# Fitting a helical minibinder to a PTS EIIA domain

The chemical problem at this site is that greasy and polar groups sit side by side. Leucine, isoleucine, valine and methionine side chains lie next to loops carrying charges and exposed backbone, so a binder has to cover the former without stranding the latter away from water. The target is a PTS EIIA type-2 domain-containing protein from Pediococcus stilesii, possibly just one domain of it.

Target sequence: MIKVEYVELKQQIKSDVVNEEISRQVEIFFGINAKEALASIEKRNLSGTTKIEKDFYLPHVETNAQEQGILLIHYYDLNNTKQTALVMVVNSRNPDKKLEEIMGILLNSKNINKMKHCNSNEEFRRLIQEGD

Starting binder, a 79-residue minibinder: QNNLISYYFLFLLTLVIIVLQLKEIEKLIEELEEEEDEEEKEEIIEEIEEAIEAVVENMQLPMKYLQMMIEELERQKQQ

The two are predicted to dock like this:
């Protein structure tokens, strides 16, 4: 099945190490080697940023691992401004159709705003369930 | 291995990102039109420029996935 996870990182993070921290979280939740996850995020960003809004990013991790899903991360920049990353962890050789369905539910202005204001894994999962 | 479905999924994901970036540009243009403070206007203009650059960079990727789908279909016809 698709993993749906949420984490808040309460410490301020410098912009040049944000992707490293996101990659560590991907390793924690999905078991993907952090260096591999970072390389995947950076490789995708060579084709253009996944920044959607001033404070919202869509990092991509492509993996051969069995576990696919999404990880919603809240973190803070050096100005203590809240930032949101919706990390998409996909098996690019066998993408799960539920990822496409979840993408269709979440990636609009209303639900992006709701994701910025989520405070728990339960609240994040409810947002997906209610958007059928 | 289902290469067509994989390329199509990646194509859709990239298109969604571009559409959302274009919607953010529209929102920023509306904010610029309503702003009267010249310093704030300059900040909004910089945000618009960055967002346009993001769209320009990302626009190559959907076309690449479509081309990969065409090549896969040609490969299947040779079978």
């Amino acid at each position: 099945m698709i993993k749906v996870e949420y984490v808040e990182l309460k410490q301020q993070i410098k912009s040049d190490v944000v992707n490293e921290e996101i990659s560590r979280q991907v390793e924690i939740f999905f078991g993907i080697n952090a260096k591999e996850a970072l390389a995947s995020i950076e490789k995708r960003n060579l084709s253009g940023t996944t920044k959607i809004e001033k404070d919202f990013y869509l990092p991509h991790v492509e993996t051969n691992a069995q576990e696919q899903g999404i990880l919603l991360i809240h973190y803070y920049d050096l100005n203590n401004t809240k930032q949101t990353a919706l990390v998409m962890v996909v098996n690019s050789r066998n993408p799960d159709k539920k990822l496409e369905e979840i993408m269709g539910i979440l990636l609009n202005s209303k639900n992006i705003n709701k994701m910025k204001h989520c405070n728990s894994n339960e609240e994040f999962r409810r947002l997906i369930q209610e958007g059928d | 291995q289902n290469n067509l479905i994989s390329y199509y999924f990646l194509f859709l994901l990239t298109l969604v990102i571009i559409v959302l970036q274009l919607k953010e540009i529209e929102k920023l243009i509306e904010e610029l039109e309503e702003e009267e403070d010249e310093e704030e206007k300059e900040e909004i203009i910089e945000e618009i420029e960055e967002a346009i650059e993001a769209v320009v960079e990302n626009m190559q990727l959907p076309m690449k996935y479509l081309q990969m789908m065409i090549e896969e279909l040609e490969r299947q016809k040779q079978q």

All structures and binding outcomes here come from prediction, and none has been measured.

The binder presents two helices. Helix 1 runs from the target's Pro95 region across the strand residues His60, Met88 and Val90 to Leu107 and Ile52. Helix 2 lies along the target's stretch from Arg44 to Lys54. Each variant is compared with the baseline, meaning the best design up to that point, and mutations always refer to the binder.

## Around the target's Gly48 to Lys54 loop

What the L20F/E24Y variant does to predicted binding is essentially nothing. On helix 1, Phe20 keeps the leucine's contacts with the target's Ile52, Leu107 and Ile112 and adds Asn108. Tyr24 removes an acid that sat close to the target's Glu53, lies against Ile52 through Lys54, and hydrogen bonds to the Lys54 backbone.

Meanwhile, the binder's Ile17 loses touch with Ile52, and its Glu47 switches salt bridge partners from Lys54 to Lys51. Gains and losses may cancel, and the baseline stays.

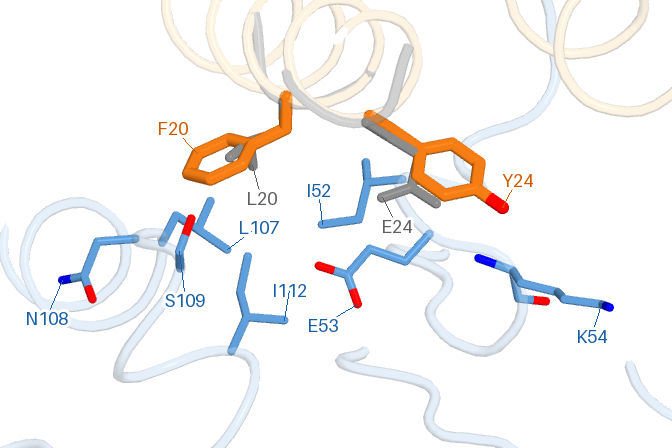
L20F/E24Y near the target's Ile52, Glu53, Lys54, Leu107 and Ile112, with old side chains in gray, new ones in orange and target residues in blue. Here and below, any dashes link polar atoms that lie close in one sampled model; the description keeps to bonds found in a majority of the models.

With A51F, predicted binding improves over the baseline. Ala51, on helix 2, makes no lasting contact with the target, whereas phenylalanine reaches the target's Lys51, Ile52 and Glu53. Lysine and glutamate have nonpolar stems beneath their charged tips, so a ring can plausibly cover these along with the isoleucine. The gain comes even though the binder's Ile17 again lets go of Ile52. A51F joins the baseline.

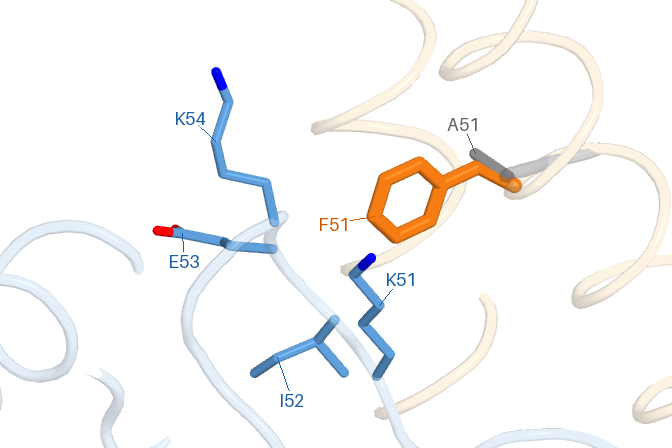
A51F beside the target's Lys51, Ile52, Glu53 and Lys54.

Carrying E57Q, the modelled complex appears as stable as the baseline. Glu57 on helix 2 rests against the target's Gly48, and glutamine does the same. The two side chains have a similar shape, so the negative charge seems to contribute little. Glu57 stays.

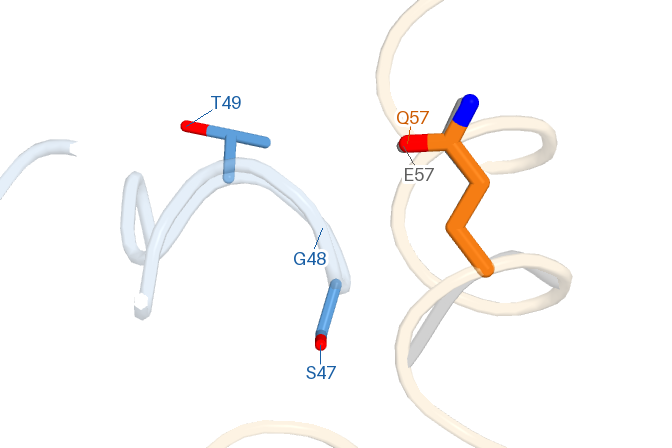
E57Q next to the target's Ser47, Gly48 and Thr49.

The binder is next changed by E57D, with no net effect on predicted binding. Aspartate keeps the charge but is a methylene shorter, and it only grazes the target's Ser47 and Gly48. Apparently the closer contact with Gly48 is also worth little.

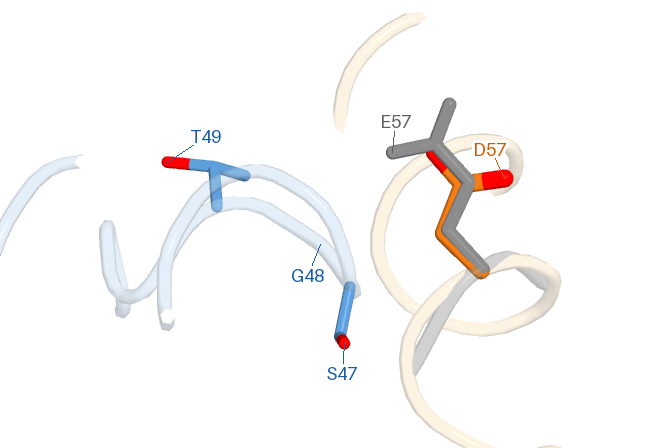
E57D next to the target's Ser47, Gly48 and Thr49.

## Along the two helical faces

Relative to the baseline, L13F/E24F is predicted to bind about the same. Leu13, on helix 1, sits on the target's His60 and Met88. Phenylalanine keeps Met88 but trades His60 for Met103, while the binder's Ile17 shifts from the target's Leu58 to Thr50. Phe24 removes the like-charge pairing with Glu53 and also reaches Lys54. The larger rings seem to redistribute the packing without improving it, and neither is kept.

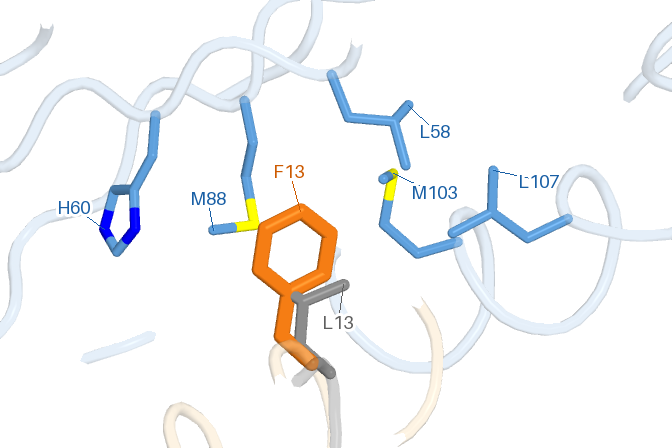
L13F among the target's Leu58, His60, Met88, Met103 and Leu107.

What L61G does to predicted binding is reduce it. Leu61, on helix 2, lies against the target's Arg44 and Ser47, and glycine leaves no steady contact there. The likely cost is lost cover for the arginine's aliphatic stem. Glycine also favors helices much less than leucine does, which could add to the penalty. Leu61 stays.

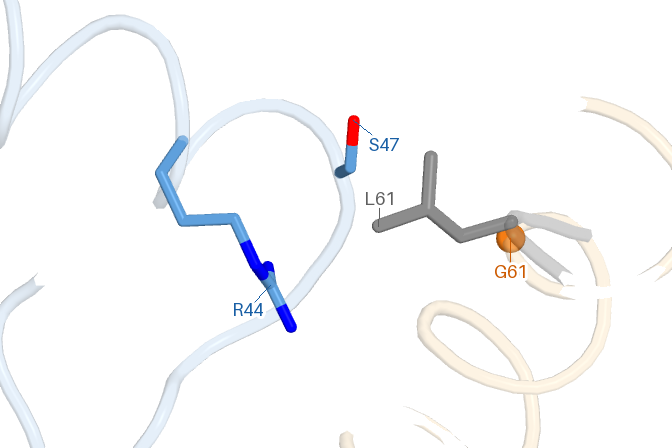
L61G opposite the target's Arg44 and Ser47.

With Q1H, predicted binding holds steady. The binder's first residue lies outside the helix and only brushes the target's Arg93, whether it is glutamine or histidine. Chain ends are often mobile, which may explain the indifference. The binder's Ile17 regains Ile52 in this model, without evident benefit.

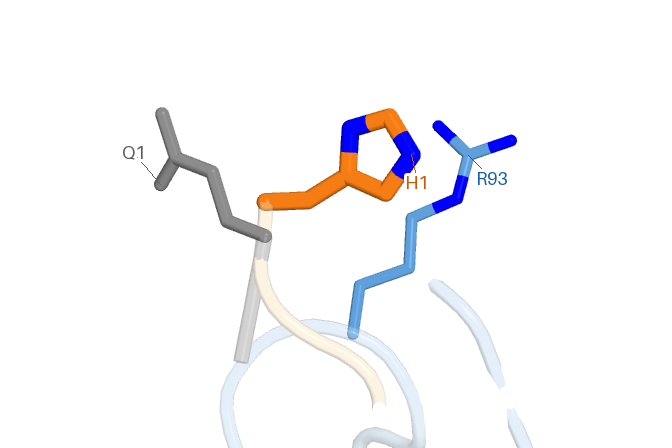
Q1H near the target's Arg93.

Carrying Q21S, the modelled complex appears less stable than the baseline. Gln21 reaches from helix 1 to hydrogen bond with the backbone of the target's Thr49 and Lys51, and it also leans on Ile52. Serine makes only glancing contact with Lys51 and Ile52, and the hydrogen bonds disappear.

Being polar is evidently not enough, and the side chain probably needs the length to reach the loop's backbone. Renewed contact between the binder's Ile17 and Ile52 does not make up the loss, so Gln21 stays.

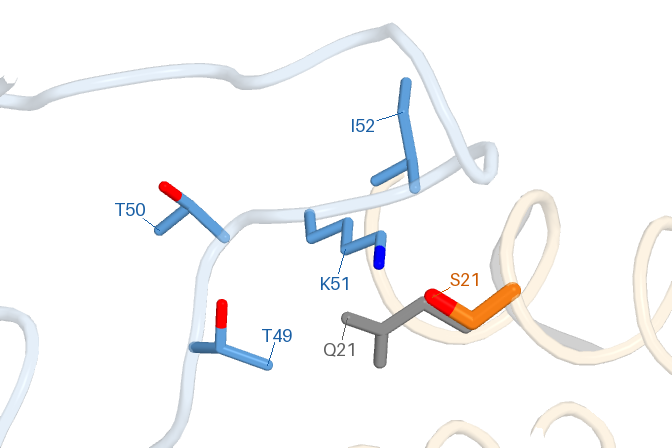
Q21S facing the target's Thr49, Thr50, Lys51 and Ile52.

The binder is then changed by L20D/L61H, and what follows is a large impairment of predicted binding. The complex can no longer be placed with confidence, so there are no new contacts to interpret.

In the baseline, Leu20 sits among the target's Ile52, Leu107 and Ile112, where an aspartate would have to shed water without a countercharge. Histidine at 61 puts a polar ring where leucine covered Arg44 and Ser47. Burying the acid is the more obvious chemical problem, but the paired mutations do not let us divide the blame. Both leucines stay.

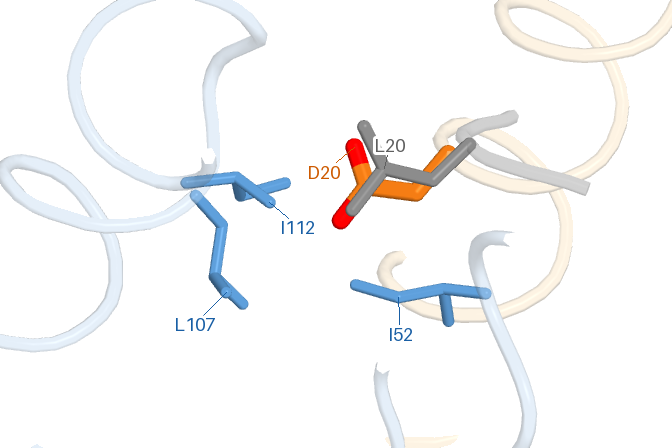
L20D with the target's Ile52, Leu107 and Ile112.

Relative to the baseline, V16A probably binds the same. Val16 on helix 1 contacts the target's Leu107, which alanine hardly reaches. The contact may be minor, or alanine's stronger preference for helices may offset its loss. Val16 is retained.

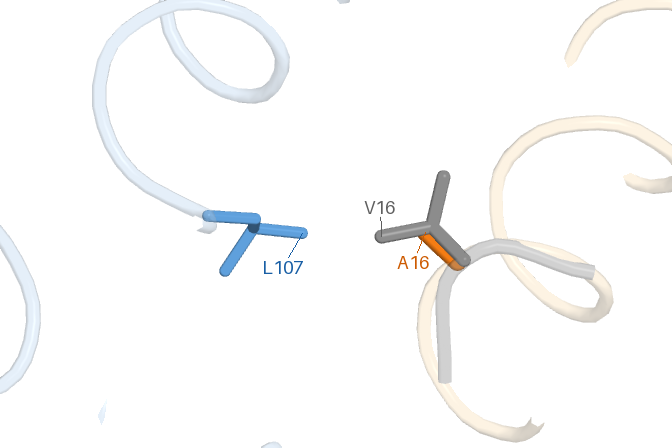
V16A opposite the target's Leu107.

## The Glu62 and Ser92 patch and the Ile52 loop

What N2Y/F51S does to predicted binding is reduce it. Near the binder's N terminus, Asn2 makes a backbone-to-backbone hydrogen bond with the target's Arg93. Tyr2 instead hydrogen bonds to Glu62 and rests on Ser92. On helix 2, Ser51 gives up the ring's contacts with the target's Lys51, Ile52 and Glu53.

Since A51F helped on its own, losing that ring is a reasonable explanation, though the separate effect of Tyr2 is unknown. The baseline is unchanged.

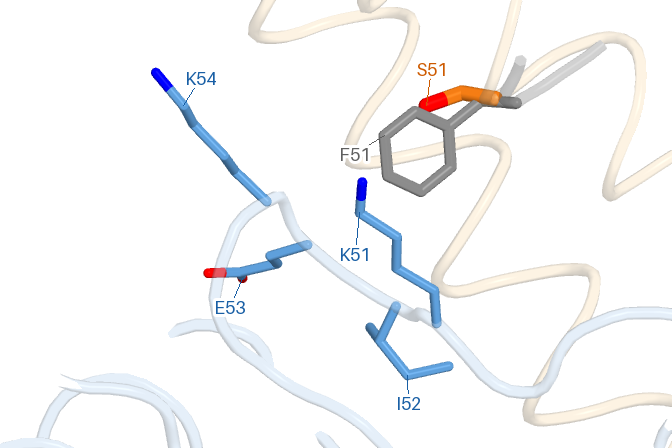
F51S beside the target's Lys51, Ile52, Glu53 and Lys54.

With L10F/Q76I, predicted binding improves over the baseline. Leu10, on helix 1, only skims the target's Glu62, while Phe10 settles against Glu62, Val90 and Ser92. A broad ring plausibly suits this partly polar patch by covering the valine and the glutamate's stem together.

Position 76, late in helix 2, makes no steady target contact as glutamine or isoleucine. The contacts therefore point toward Phe10, but neither mutation is tested alone, and Ile76 could act through the binder's own structure. Both join A51F in the baseline.

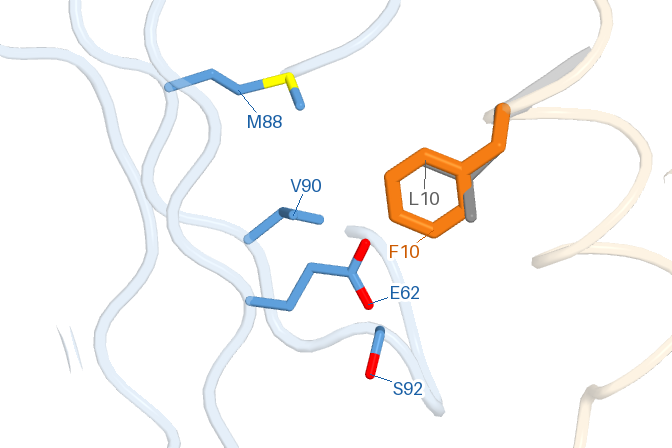
L10F over the target's Glu62, Met88, Val90 and Ser92.

## The rim of the interface

Carrying E57W, the modelled complex appears as stable as the updated baseline. Tryptophan gives up the glutamate's contact with the target's Gly48 for light touches along Leu46, Ser47 and Gly48. The large ring apparently finds nothing to settle into, and it is not kept.

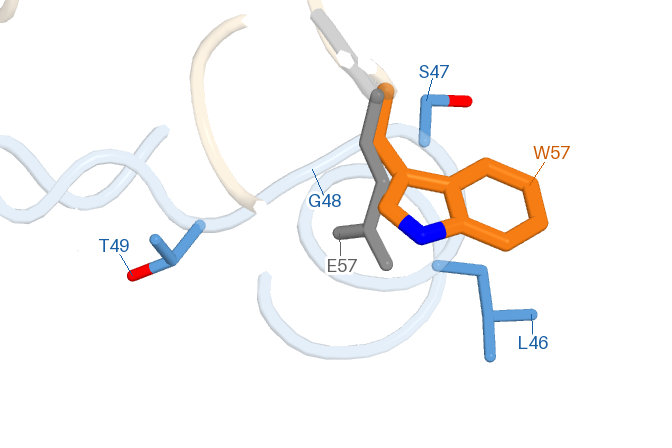
E57W alongside the target's Leu46, Ser47, Gly48 and Thr49.

The binder is changed by E57D again, now with Phe10 and Ile76 present, and predicted binding shows no net effect. As before, aspartate just grazes the target's Ser47 and Gly48. With acid, amide and aromatic side chains all faring alike, position 57 looks permissive.

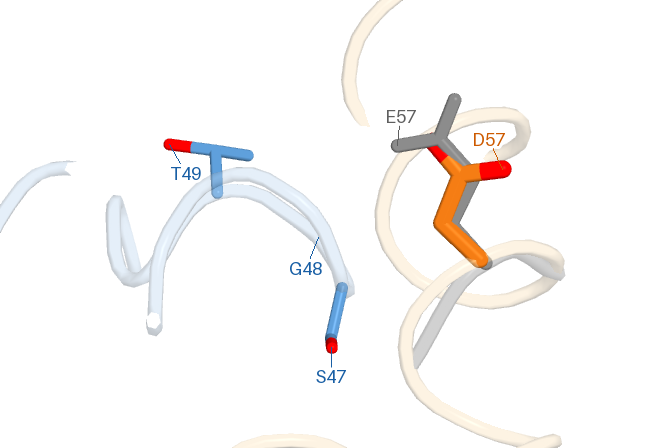
E57D on the updated baseline, near the target's Ser47, Gly48 and Thr49.

Relative to the baseline, V19I/K23R is expected to bind about the same. Both are conservative changes on helix 1. Position 19 has no lasting target contact before or after, and Arg23 adds only a faint touch on the target's Ser109, which lysine lacks. Neither is carried forward.

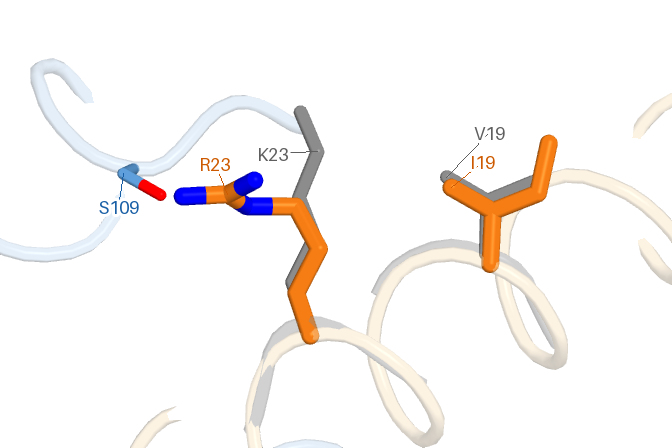
V19I/K23R near the target's Ser109.

What E24N does to predicted binding is essentially nothing. Asparagine still lies against the target's Glu53 but removes the neighboring negative charge. This tests position 24 alone and agrees with the earlier tyrosine and phenylalanine variants. The repulsion is probably mild, perhaps because water screens it, and Glu24 stays.

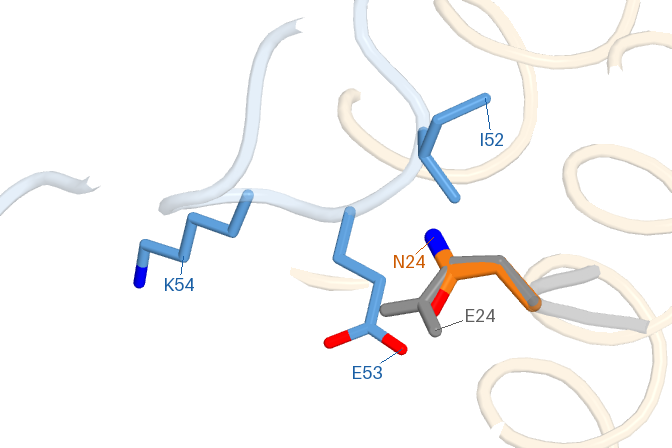
E24N beside the target's Ile52, Glu53 and Lys54.

With Q1S/E47Q, predicted binding holds steady. Ser1 loses the faint contact with the target's Arg93. On helix 2, Glu47 lies against the target's Lys54 and forms a salt bridge with it, while Gln47 scarcely reaches it. Exposed ion pairs often yield little because both partners are already well hydrated, which may apply here. Neither mutation is kept.

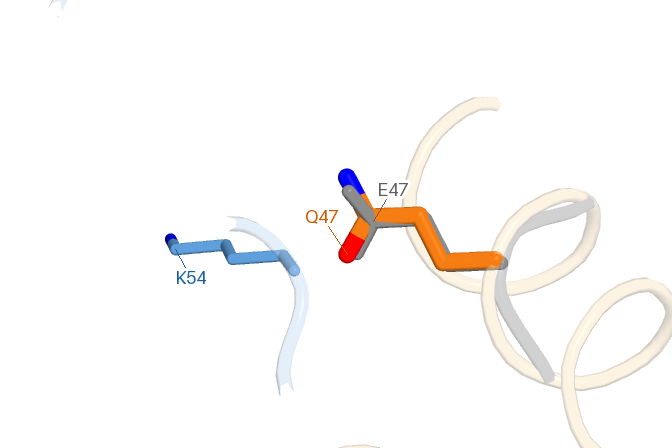
E47Q opposite the target's Lys54.

## The interface as a whole

The best design is the starting binder with L10F/A51F/Q76I. It is predicted to bind far better than the start, and its interface is modelled with confidence.

Final sequence: QNNLISYYFFFLLTLVIIVLQLKEIEKLIEELEEEEDEEEKEEIIEEIEEFIEAVVENMQLPMKYLQMMIEELERIKQQ

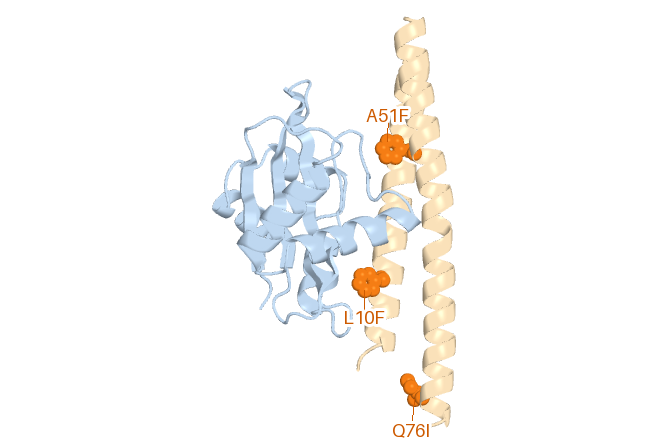
The final complex, with the target in pale blue, the binder in pale orange and the side chains of L10F/A51F/Q76I as orange spheres.

The predictions favor a nonpolar stripe along the binder's helix 1, made of Phe9, Phe10, Leu13, Ile17 and Leu20. Phe10 covers the target's Glu62, Val90 and Ser92, although its benefit is seen only together with Ile76. Position 20 is best kept hydrophobic to suit the target's Ile52, Leu107 and Ile112. Larger rings at 13 and 20 bring no gain in the combinations tried.

Around the target's Arg44 to Glu53 stretch, the predictions favor an aromatic ring at binder position 51, a long hydrogen-bonding amide at 21 and a leucine at 61. The binder's Ser6 and Asn58 also form hydrogen bonds in the model, but like Phe9 and Ile17 they are never mutated, so their importance is untested.

Binder positions 1, 16, 19, 23, 24, 47 and 57 tolerate the substitutions tried, and adjusting charges on the rim offers no predicted gain. What the models argue against is shrinking the side chains at 21, 51 or 61 and, judging from a double mutant, putting an acid into the hydrophobic patch at 20.